# Minibinder designs against rice bifunctional nuclease 1

The target is the BFN domain of bifunctional nuclease 1 from Oryza sativa subsp. japonica.

Target sequence: CVQNNPRVLRLRDSAPHHAIVLKMEDGSDLLLPIIVMETPSIMLLAALRNIRIPRPTIYNVVKEMTERMGYAVRLVRITEMVHDAYYSRLYLAKIGNEEETISLDLKPSDAINIAFRCKVPIQVNRRIAYNNGLKV

Starting binder sequence: MASRAQQRRFARAAREAVRRAEARGGRPPQRHSSSPDYQVSYIILVDENGKPDFVYAYPPRRRRRRR

Structure prediction before any mutation:
């Protein structure tokens, strides 16, 4: 059953948020919930379910643009938390010269979308995981 | 952002979803030792009602480092 009910405009202060929860690998039992806006979460869900979208998303454009400019995405990292907002960086290396690297600031929801489409690792800084991760 | 209680609620929903996924399809690939950061092994989407929408076993790096 498909829910096709995009509320055109919700004016309530308690607008529903989606969460992306990251589970860390090494048996730490740590889970990092990241509250994200609806649109990035829907775009990630579509990608995860392999739903074909006739027009490229902005995340597909980023992937193609960087590749055409000679850089490949290599890694996404959740790097810090400031005033209840998580920060992340997107790391890229020049194709053919892995020593030439650049990085960019991104919201975690966008960085995760890009990481999935590029099939690259997502990492969480150990201090962030330890300080903000939850064992449940 | 979200309250600590809400964050715990989302985390519990995600853990239950992972538990179900592992019971159905097995565990994610074994991790490699990675010093400064944790590798993410699952991405879980939790909807606006606190229910898990999707569980994805995110592959860490392959057994070898990237080329």
């Amino acid at each position: 059953c498909v829910q096709n009910n995009p509320r055109v405009l919700r004016l309530r202060d308690s607008a529903p948020h989606h969460a992306i929860v990251l589970k860390m690998e090494d048996g730490s039992d740590l889970l990092l919930p990241i509250i994200v806006m609806e649109t990035p979460s829907i775009m990630l869900l579509a990608a995860l379910r392999n739903i074909r979208i006739p027009r490229p998303t902005i995340y597909n454009v980023v992937k193609e643009m960087t590749e055409r400019m000679g850089y490949a995405v290599r890694l996404v990292r959740i790097t810090e938390m400031v005033h209840d907002a998580y920060y992340s960086r997107l790391y890229l290396a020049k194709i053919g010269n892995e020593e030439e690297t650049i990085s960019l600031d991104l919201k975690p929801s966008d960085a995760i979308n890009i990481a999935f489409r590029c099939k690259v690792p997502i990492q969480v800084n150990r201090r962030i995981a330890y300080n903000n991760g939850l064992k449940v | 952002m979200a309250s600590r209680a809400q964050q715990r609620r989302f985390a519990r929903a995600a853990r239950e979803a992972v538990r179900r996924a592992e019971a159905r399809g097995g565990r994610p690939p074994q991790r490699h030792s990675s010093s400064p950061d944790y590798q993410v092994s699952y991405i879980i989407l939790v909807d606006e009602n606190g229910k898990p929408d999707f569980v994805y076993a995110y592959p860490p790096r392959r057994r070898r480092r990237r080329r």

All structures and effects on binding described here come from computation rather than experiment.

## Design 1: H32->Y + I44->M + D53->G

In the starting binder, H32 grazes target E25, I44 pairs backbones with target V21 and rests against it, and D53's backbone hydrogen-bonds to target R49. The predicted effect is strongly negative, so the start remains the working design. M44 adds target K23, G53 keeps the backbone bond, and Y32 has no lasting partner. These contacts do not explain so large a drop, though methionine and glycine may make the binder's strands less stable.

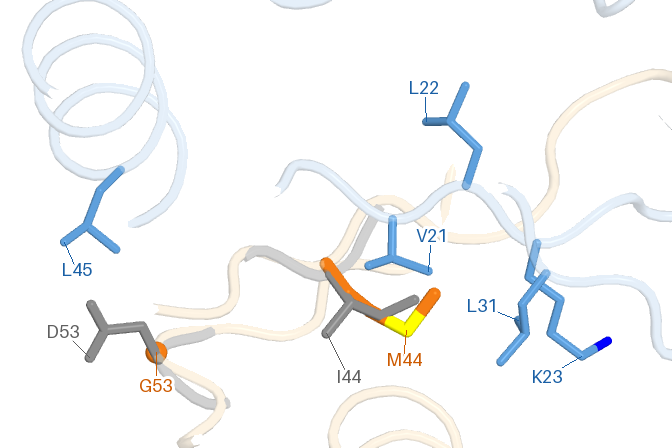
I44->M and D53->G near target V21, K23 and L45, with old side chains gray, new ones orange and target residues blue. Throughout, dashed lines are the polar contacts of just the one model drawn; the text goes by what most predictions agree on, which may be fewer bonds.

## Design 2: L45->V + Y56->S + Y58->S

Binder L45 sits among target I20, L44, L45 and L48. Both tyrosines touch target F116, and Y58 also covers target V120 to I122. By the model, this design is less likely to bind, and it is dropped. V45 no longer reaches target I20 or L48, and neither serine holds a contact. Lost hydrophobic burial is the likely cause, with each replacement's share unknown.

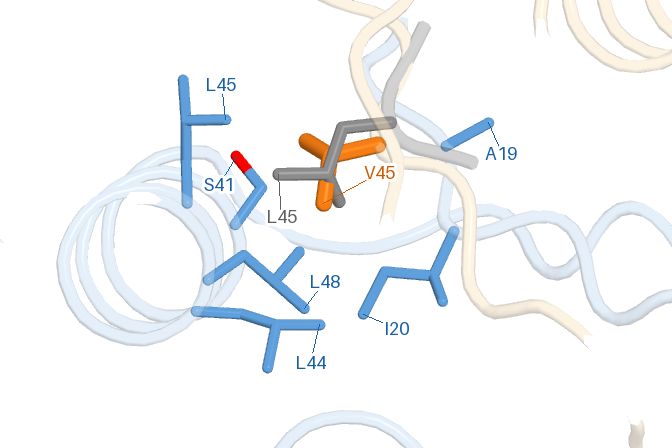
Binder L45->V beside target I20, L44, L45 and L48.

## Design 3: R12->W + P60->Y

R12, on the binder's helix, leans on target V136, while loop residue P60 has no regular partner. The predicted effect is neutral, and neither replacement is kept. W12 still meets V136, and Y60 lies against target F116, K119 and V120, hydrogen-bonding to K119. Losing proline's rigidity may offset the added contact.

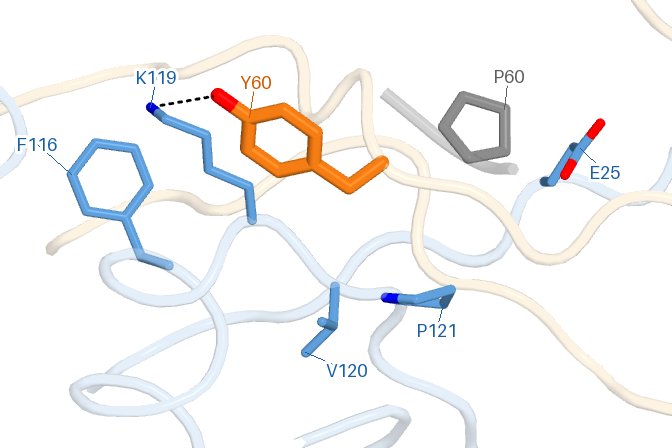
P60->Y with target F116, K119 and V120.

## Design 4: Y38->F + Q39->V + D53->L

Y38 opens the binder's first strand, among target M24, D26, L30, R126 and A129. Q39 touches target E25 and Q123, and D53's backbone bonds to target R49. The predicted effect is positive, and this becomes the working design. F38 trades target L30 for Y130, V39 keeps the backbone bond to target E25, and L53 reaches target L45. Added nonpolar contact and valine's preference for strands may both help.

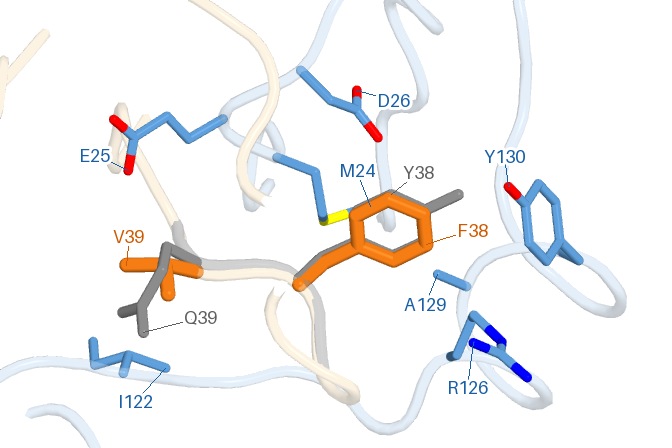
Y38->F and Q39->V among target M24, E25, D26, R126 and Y130.

## Design 5: R4->Y + Q30->Y

Helix residue R4 makes no lasting contact, and Q30, in a binder loop, only brushes target E25. The model finds binding about as likely as before, so the working design stands. Y4 meets target L134, while Y30 rests on E25 and bonds to it through the backbone. These peripheral contacts may be too exposed to add much.

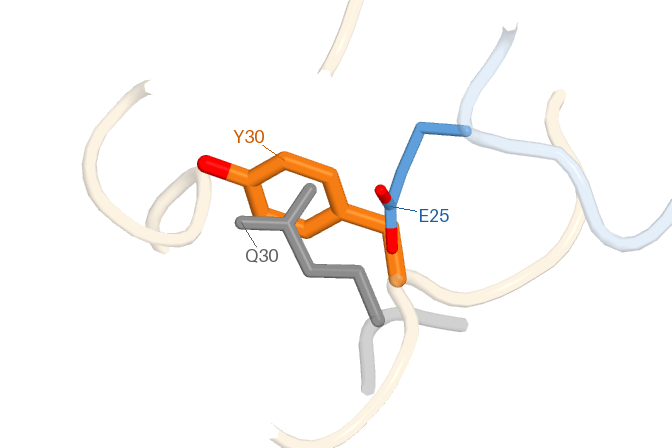
Q30->Y next to target E25.

## Design 6: F38->N + F54->Y

Binder F38 lies against target M24, D26, R126, A129 and Y130, and F54, on the second strand, against target L45, L48 and R49. The predicted effect is slightly positive, and both replacements carry forward. N38 covers less surface but hydrogen-bonds to D26, while Y54 keeps the same neighbors. The new bond may suit this partly polar spot, though its effect cannot be separated from Y54's.

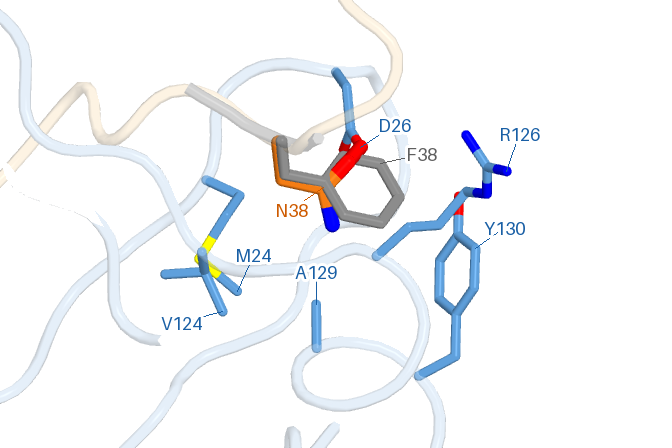
F38->N with target M24, D26, V124 and A129.

## Design 7: N38->H + V40->I

Binder N38 bonds to target D26, and V40 nestles against target L22 and I122. The prediction hardly moves, and the pair is set aside. H38 hydrogen-bonds to target Q123 instead, and I40 extends to target K23, M24 and V124. Both keep their backbone pairing, which may matter more here than the exact side chains.

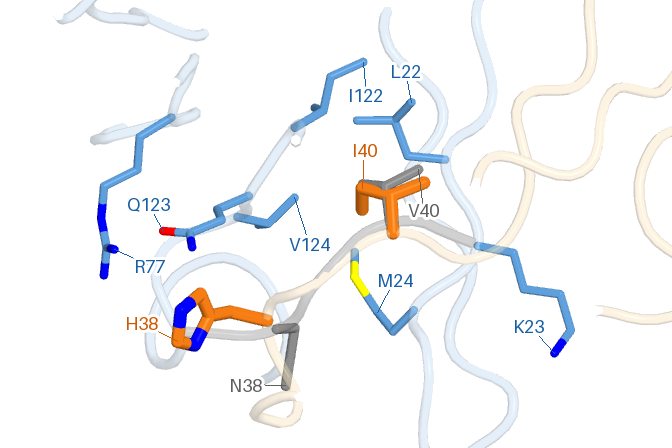
N38->H and V40->I with target L22, M24, I122 and Q123.

## Design 8: V40->W + Y42->W + V46->Y

These residues of the binder's first strand pair backbones with target I122, K23 and A19, respectively. By the model, the result is much less likely to bind, and it is discarded. W42 and Y46 keep their pairing, but W40 leaves target L22 and I122 for P121 and loses its backbone bond. Tryptophan is probably too bulky for that site, although the other larger rings may contribute.

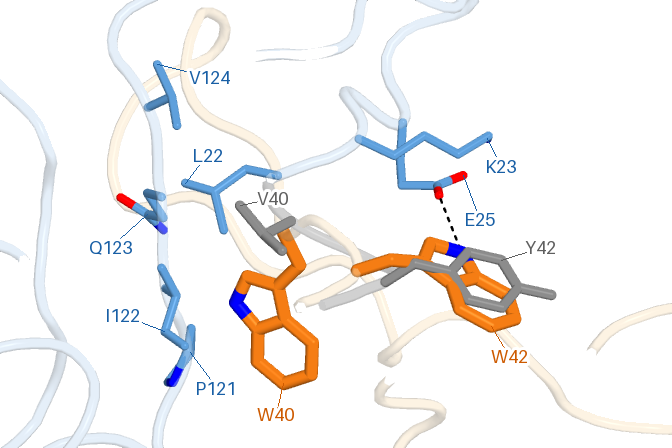
V40->W and Y42->W near target L22, K23, P121 and I122.

## Design 9: V40->N + S41->A

Binder V40 sits against target L22 and I122, while binder S41 bonds to the backbone of target K23 and touches target E25. A slightly positive predicted effect makes this the working design.

The start of the strand slips by one residue. A41 takes over the pairing with I122 and touches target L22 and M24. N40 pairs with E25 and hydrogen-bonds to target Q123, and binder V39 now pairs with target V124. The shift may help by placing nonpolar side chains beside M24 and asparagine among polar neighbors.

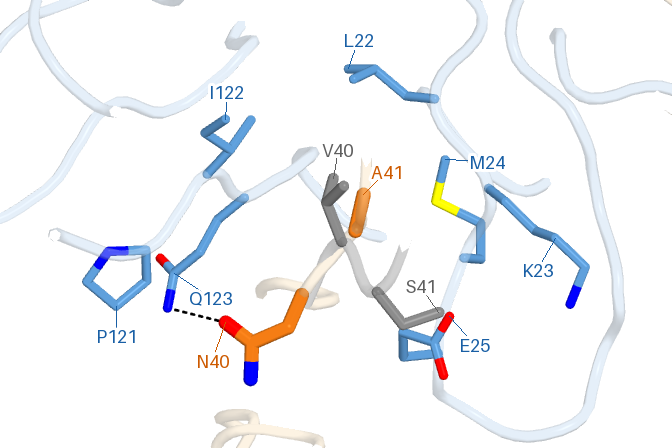
Binder V40->N and S41->A with target L22, M24, E25, I122 and Q123.

## Design 10: Q7->L + R15->L

On the binder's helix, Q7 touches target P33, and R15 lies on target L31 and V136 while hydrogen-bonding to the backbones of target D29 and V136. The predicted effect is negative, so the working design is unchanged. L7 adds target I35, but L15 retains only its contact with V136. Arginine's reach and hydrogen bonds probably outweigh any repulsion from nearby target K23, though L7 may share responsibility.

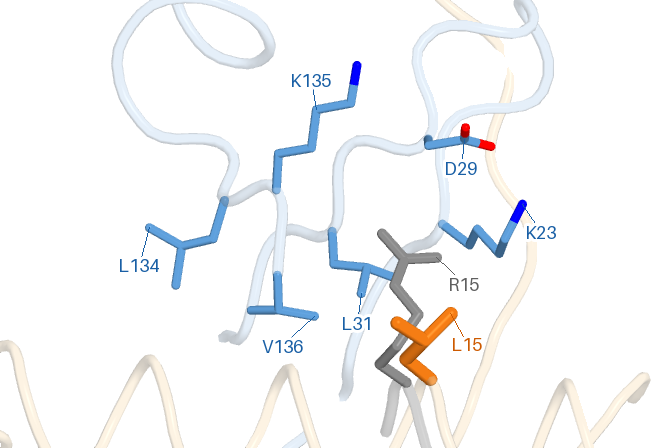
R15->L with target K23, D29, L31 and V136.

## Design 11: N40->V + A41->P

Binder N40 bonds to target E25 and Q123, and A41 pairs with target I122. This design is about equally likely to bind, by the model, and is not adopted. V40 keeps only the backbone bond to E25. P41, lacking an amide hydrogen, loses the pairing but fits against target L22, I122 and V124, which may compensate.

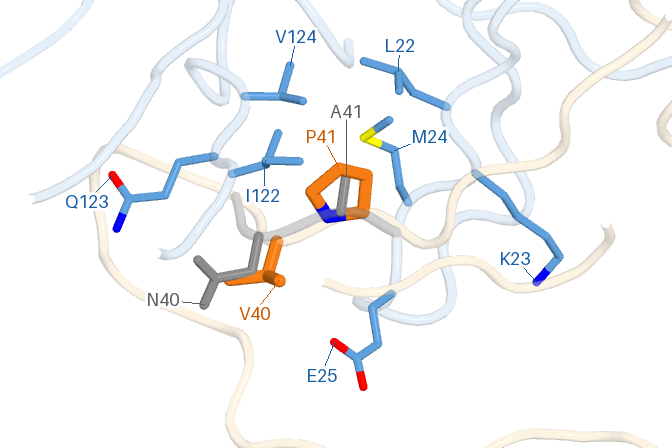
N40->V and A41->P beside target L22, E25, I122 and V124.

## Design 12: N38->F + E48->P

In the shifted strand, binder N38 bonds to target R77 and touches target Q123. Loop residue E48 meets target P16 and pairs with target H17. The predicted effect is negligible, and neither replacement carries forward. F38 spreads over target R77 and Q123 to N125, and P48 over target P16 to H18. Broader contact seems to balance the lost hydrogen bonds.

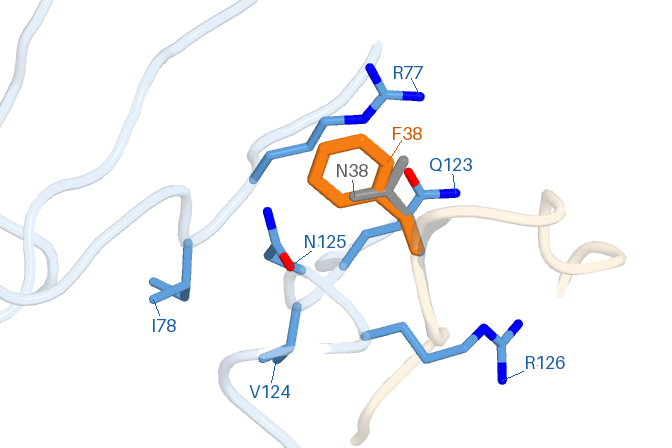
N38->F with target R77, Q123, V124 and N125.

## Design 13: I43->L + V46->I + Y58->T

Binder I43 is tucked among target L44, L48, I112 and I122, V46 pairs with target A19, and Y58 by now has no stable contact. Predicted binding stays level, leaving the working design in place. L43 touches target F116 instead, I46 keeps the pairing, and T58 stays free. This hydrophobic patch apparently accepts more than one arrangement.

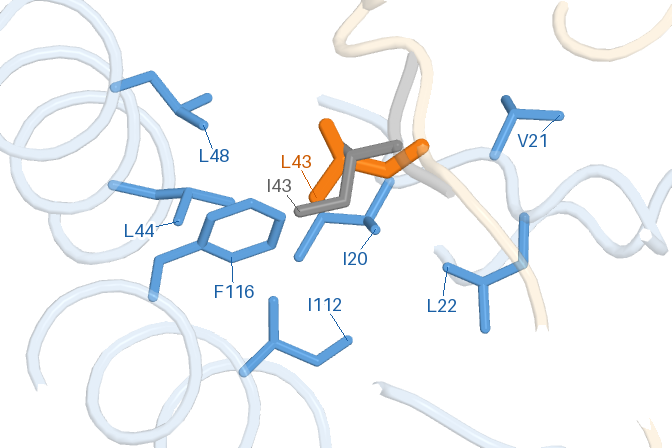
I43->L near target L44, L48, I112 and F116.

## Design 14: F10->W + N38->Q

F10, on the binder's helix, rests on target A19 and I35, and N38 bonds to target R77. The model shows essentially no effect, and the replacements are left behind. W10 adds target H18, while Q38 hydrogen-bonds to the backbone of target N125 instead of R77. Both sites seem to have room for a larger relative without rewarding it.

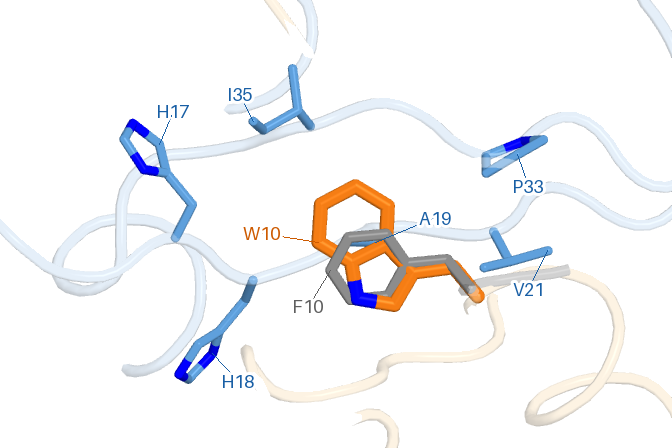
F10->W with target H18, A19 and I35.

## Design 15: V39->Q + N40->V

Binder V39 pairs with target V124 and touches target M24, D26 and R126, while N40 bonds to target E25 and Q123. Restoring these starting residues has a neutral predicted effect, so the working design holds. The earlier alignment returns, with Q39 paired to E25 and V40 to target I122. The target's groove appears to accept either register.

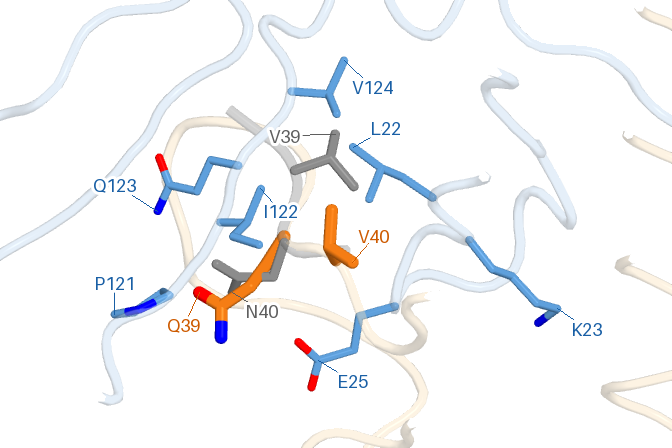
V39->Q and N40->V with target L22, E25, P121 and I122.

## Design 16: R15->Y + A41->I + Y42->D

Binder R15 bonds to the backbones of target D29 and V136, A41 pairs with target I122, and Y42 lies across target K23 and E25. The model rates this combination less likely to bind, and it is rejected. Y15 loses arginine's bonds, I41 touches more surface but loses its pairing, and D42 puts a negative charge beside E25. Any of these could account for the decline.

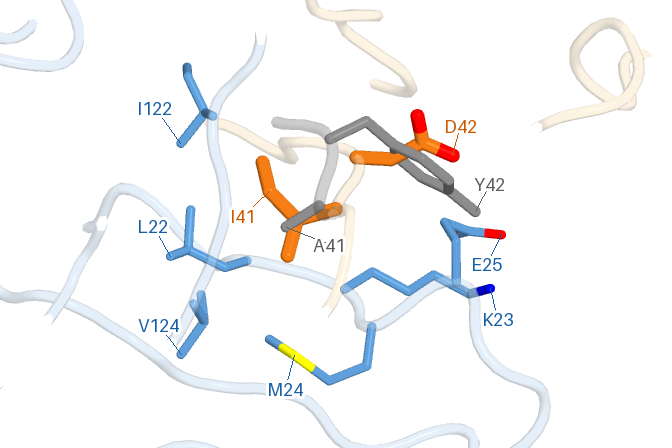
A41->I and Y42->D near target L22, K23, E25 and I122.

## Design 17: N40->L + V46->I

Binder N40 pairs with target E25 and hydrogen-bonds to target Q123, and V46 pairs with target A19. The predicted effect is negative, and neither replacement is kept. Both pairings survive, but L40 leans on E25 and has no bond to Q123. Design 11 tolerates losing that bond and design 13 tolerates I46, so leucine's larger nonpolar side chain in a polar spot is the likelier cause.

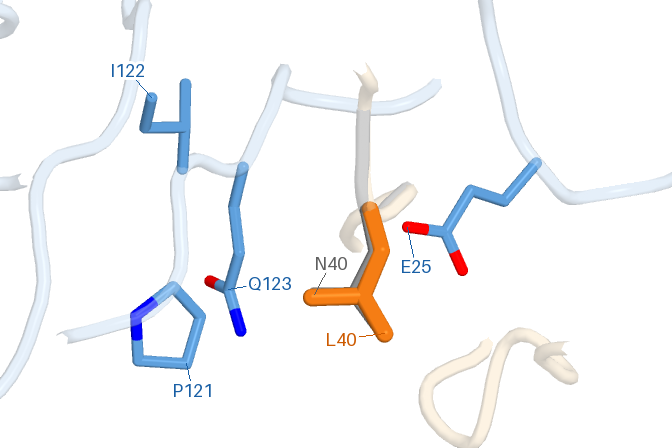
N40->L with target E25, P121 and Q123.

## The final design and what the target wants

Design 9 is the best overall. It differs from the start by Y38->N + Q39->V + V40->N + S41->A + D53->L + F54->Y. By the model, it is far more likely to bind than the start, and its interface is predicted with confidence.

Final binder sequence: MASRAQQRRFARAAREAVRRAEARGGRPPQRHSSSPDNVNAYIILVDENGKPLYVYAYPPRRRRRRR

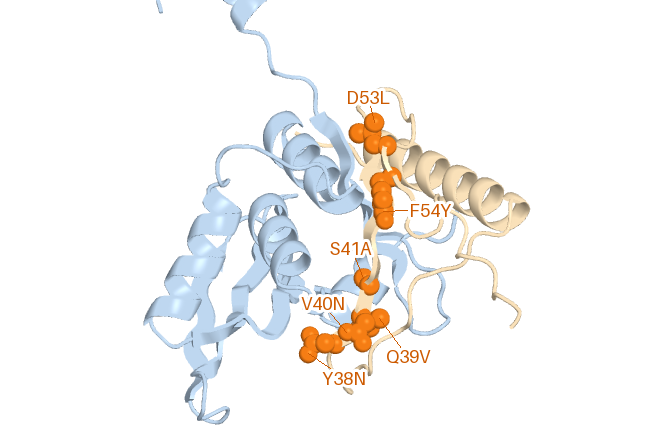
The final complex, with the target pale blue, the binder pale orange and side chains that differ from the start as orange spheres.

The predictions favor a binder strand, here residues 39 to 46, that pairs backbones with target A19 to E25 and with target I122 and V124. Side-chain preferences are inferences, since replacements always come in groups. The site beside target L22 and I122 suits a small or medium nonpolar residue at binder position 40 or 41, depending on register. In the final register, position 40 takes asparagine or valine, and position 42 suits tyrosine across target K23 and E25. Position 38 accepts polar and aromatic residues alike.

Binder positions 43, 45, 53 and 54 favor hydrophobic or aromatic side chains against the target helix bearing L44, L45 and L48. On the binder's helix, the model favors an aromatic residue at 10 against target A19 and I35, and arginine at 15 to reach the backbones of target D29 and V136.

The predictions argue against tryptophan or leucine at binder position 40, aspartate at 42, and giving up R15. They also disfavor shrinking binder L45 together with Y56 and Y58, and the combination of tyrosine at 32, methionine at 44 and glycine at 53.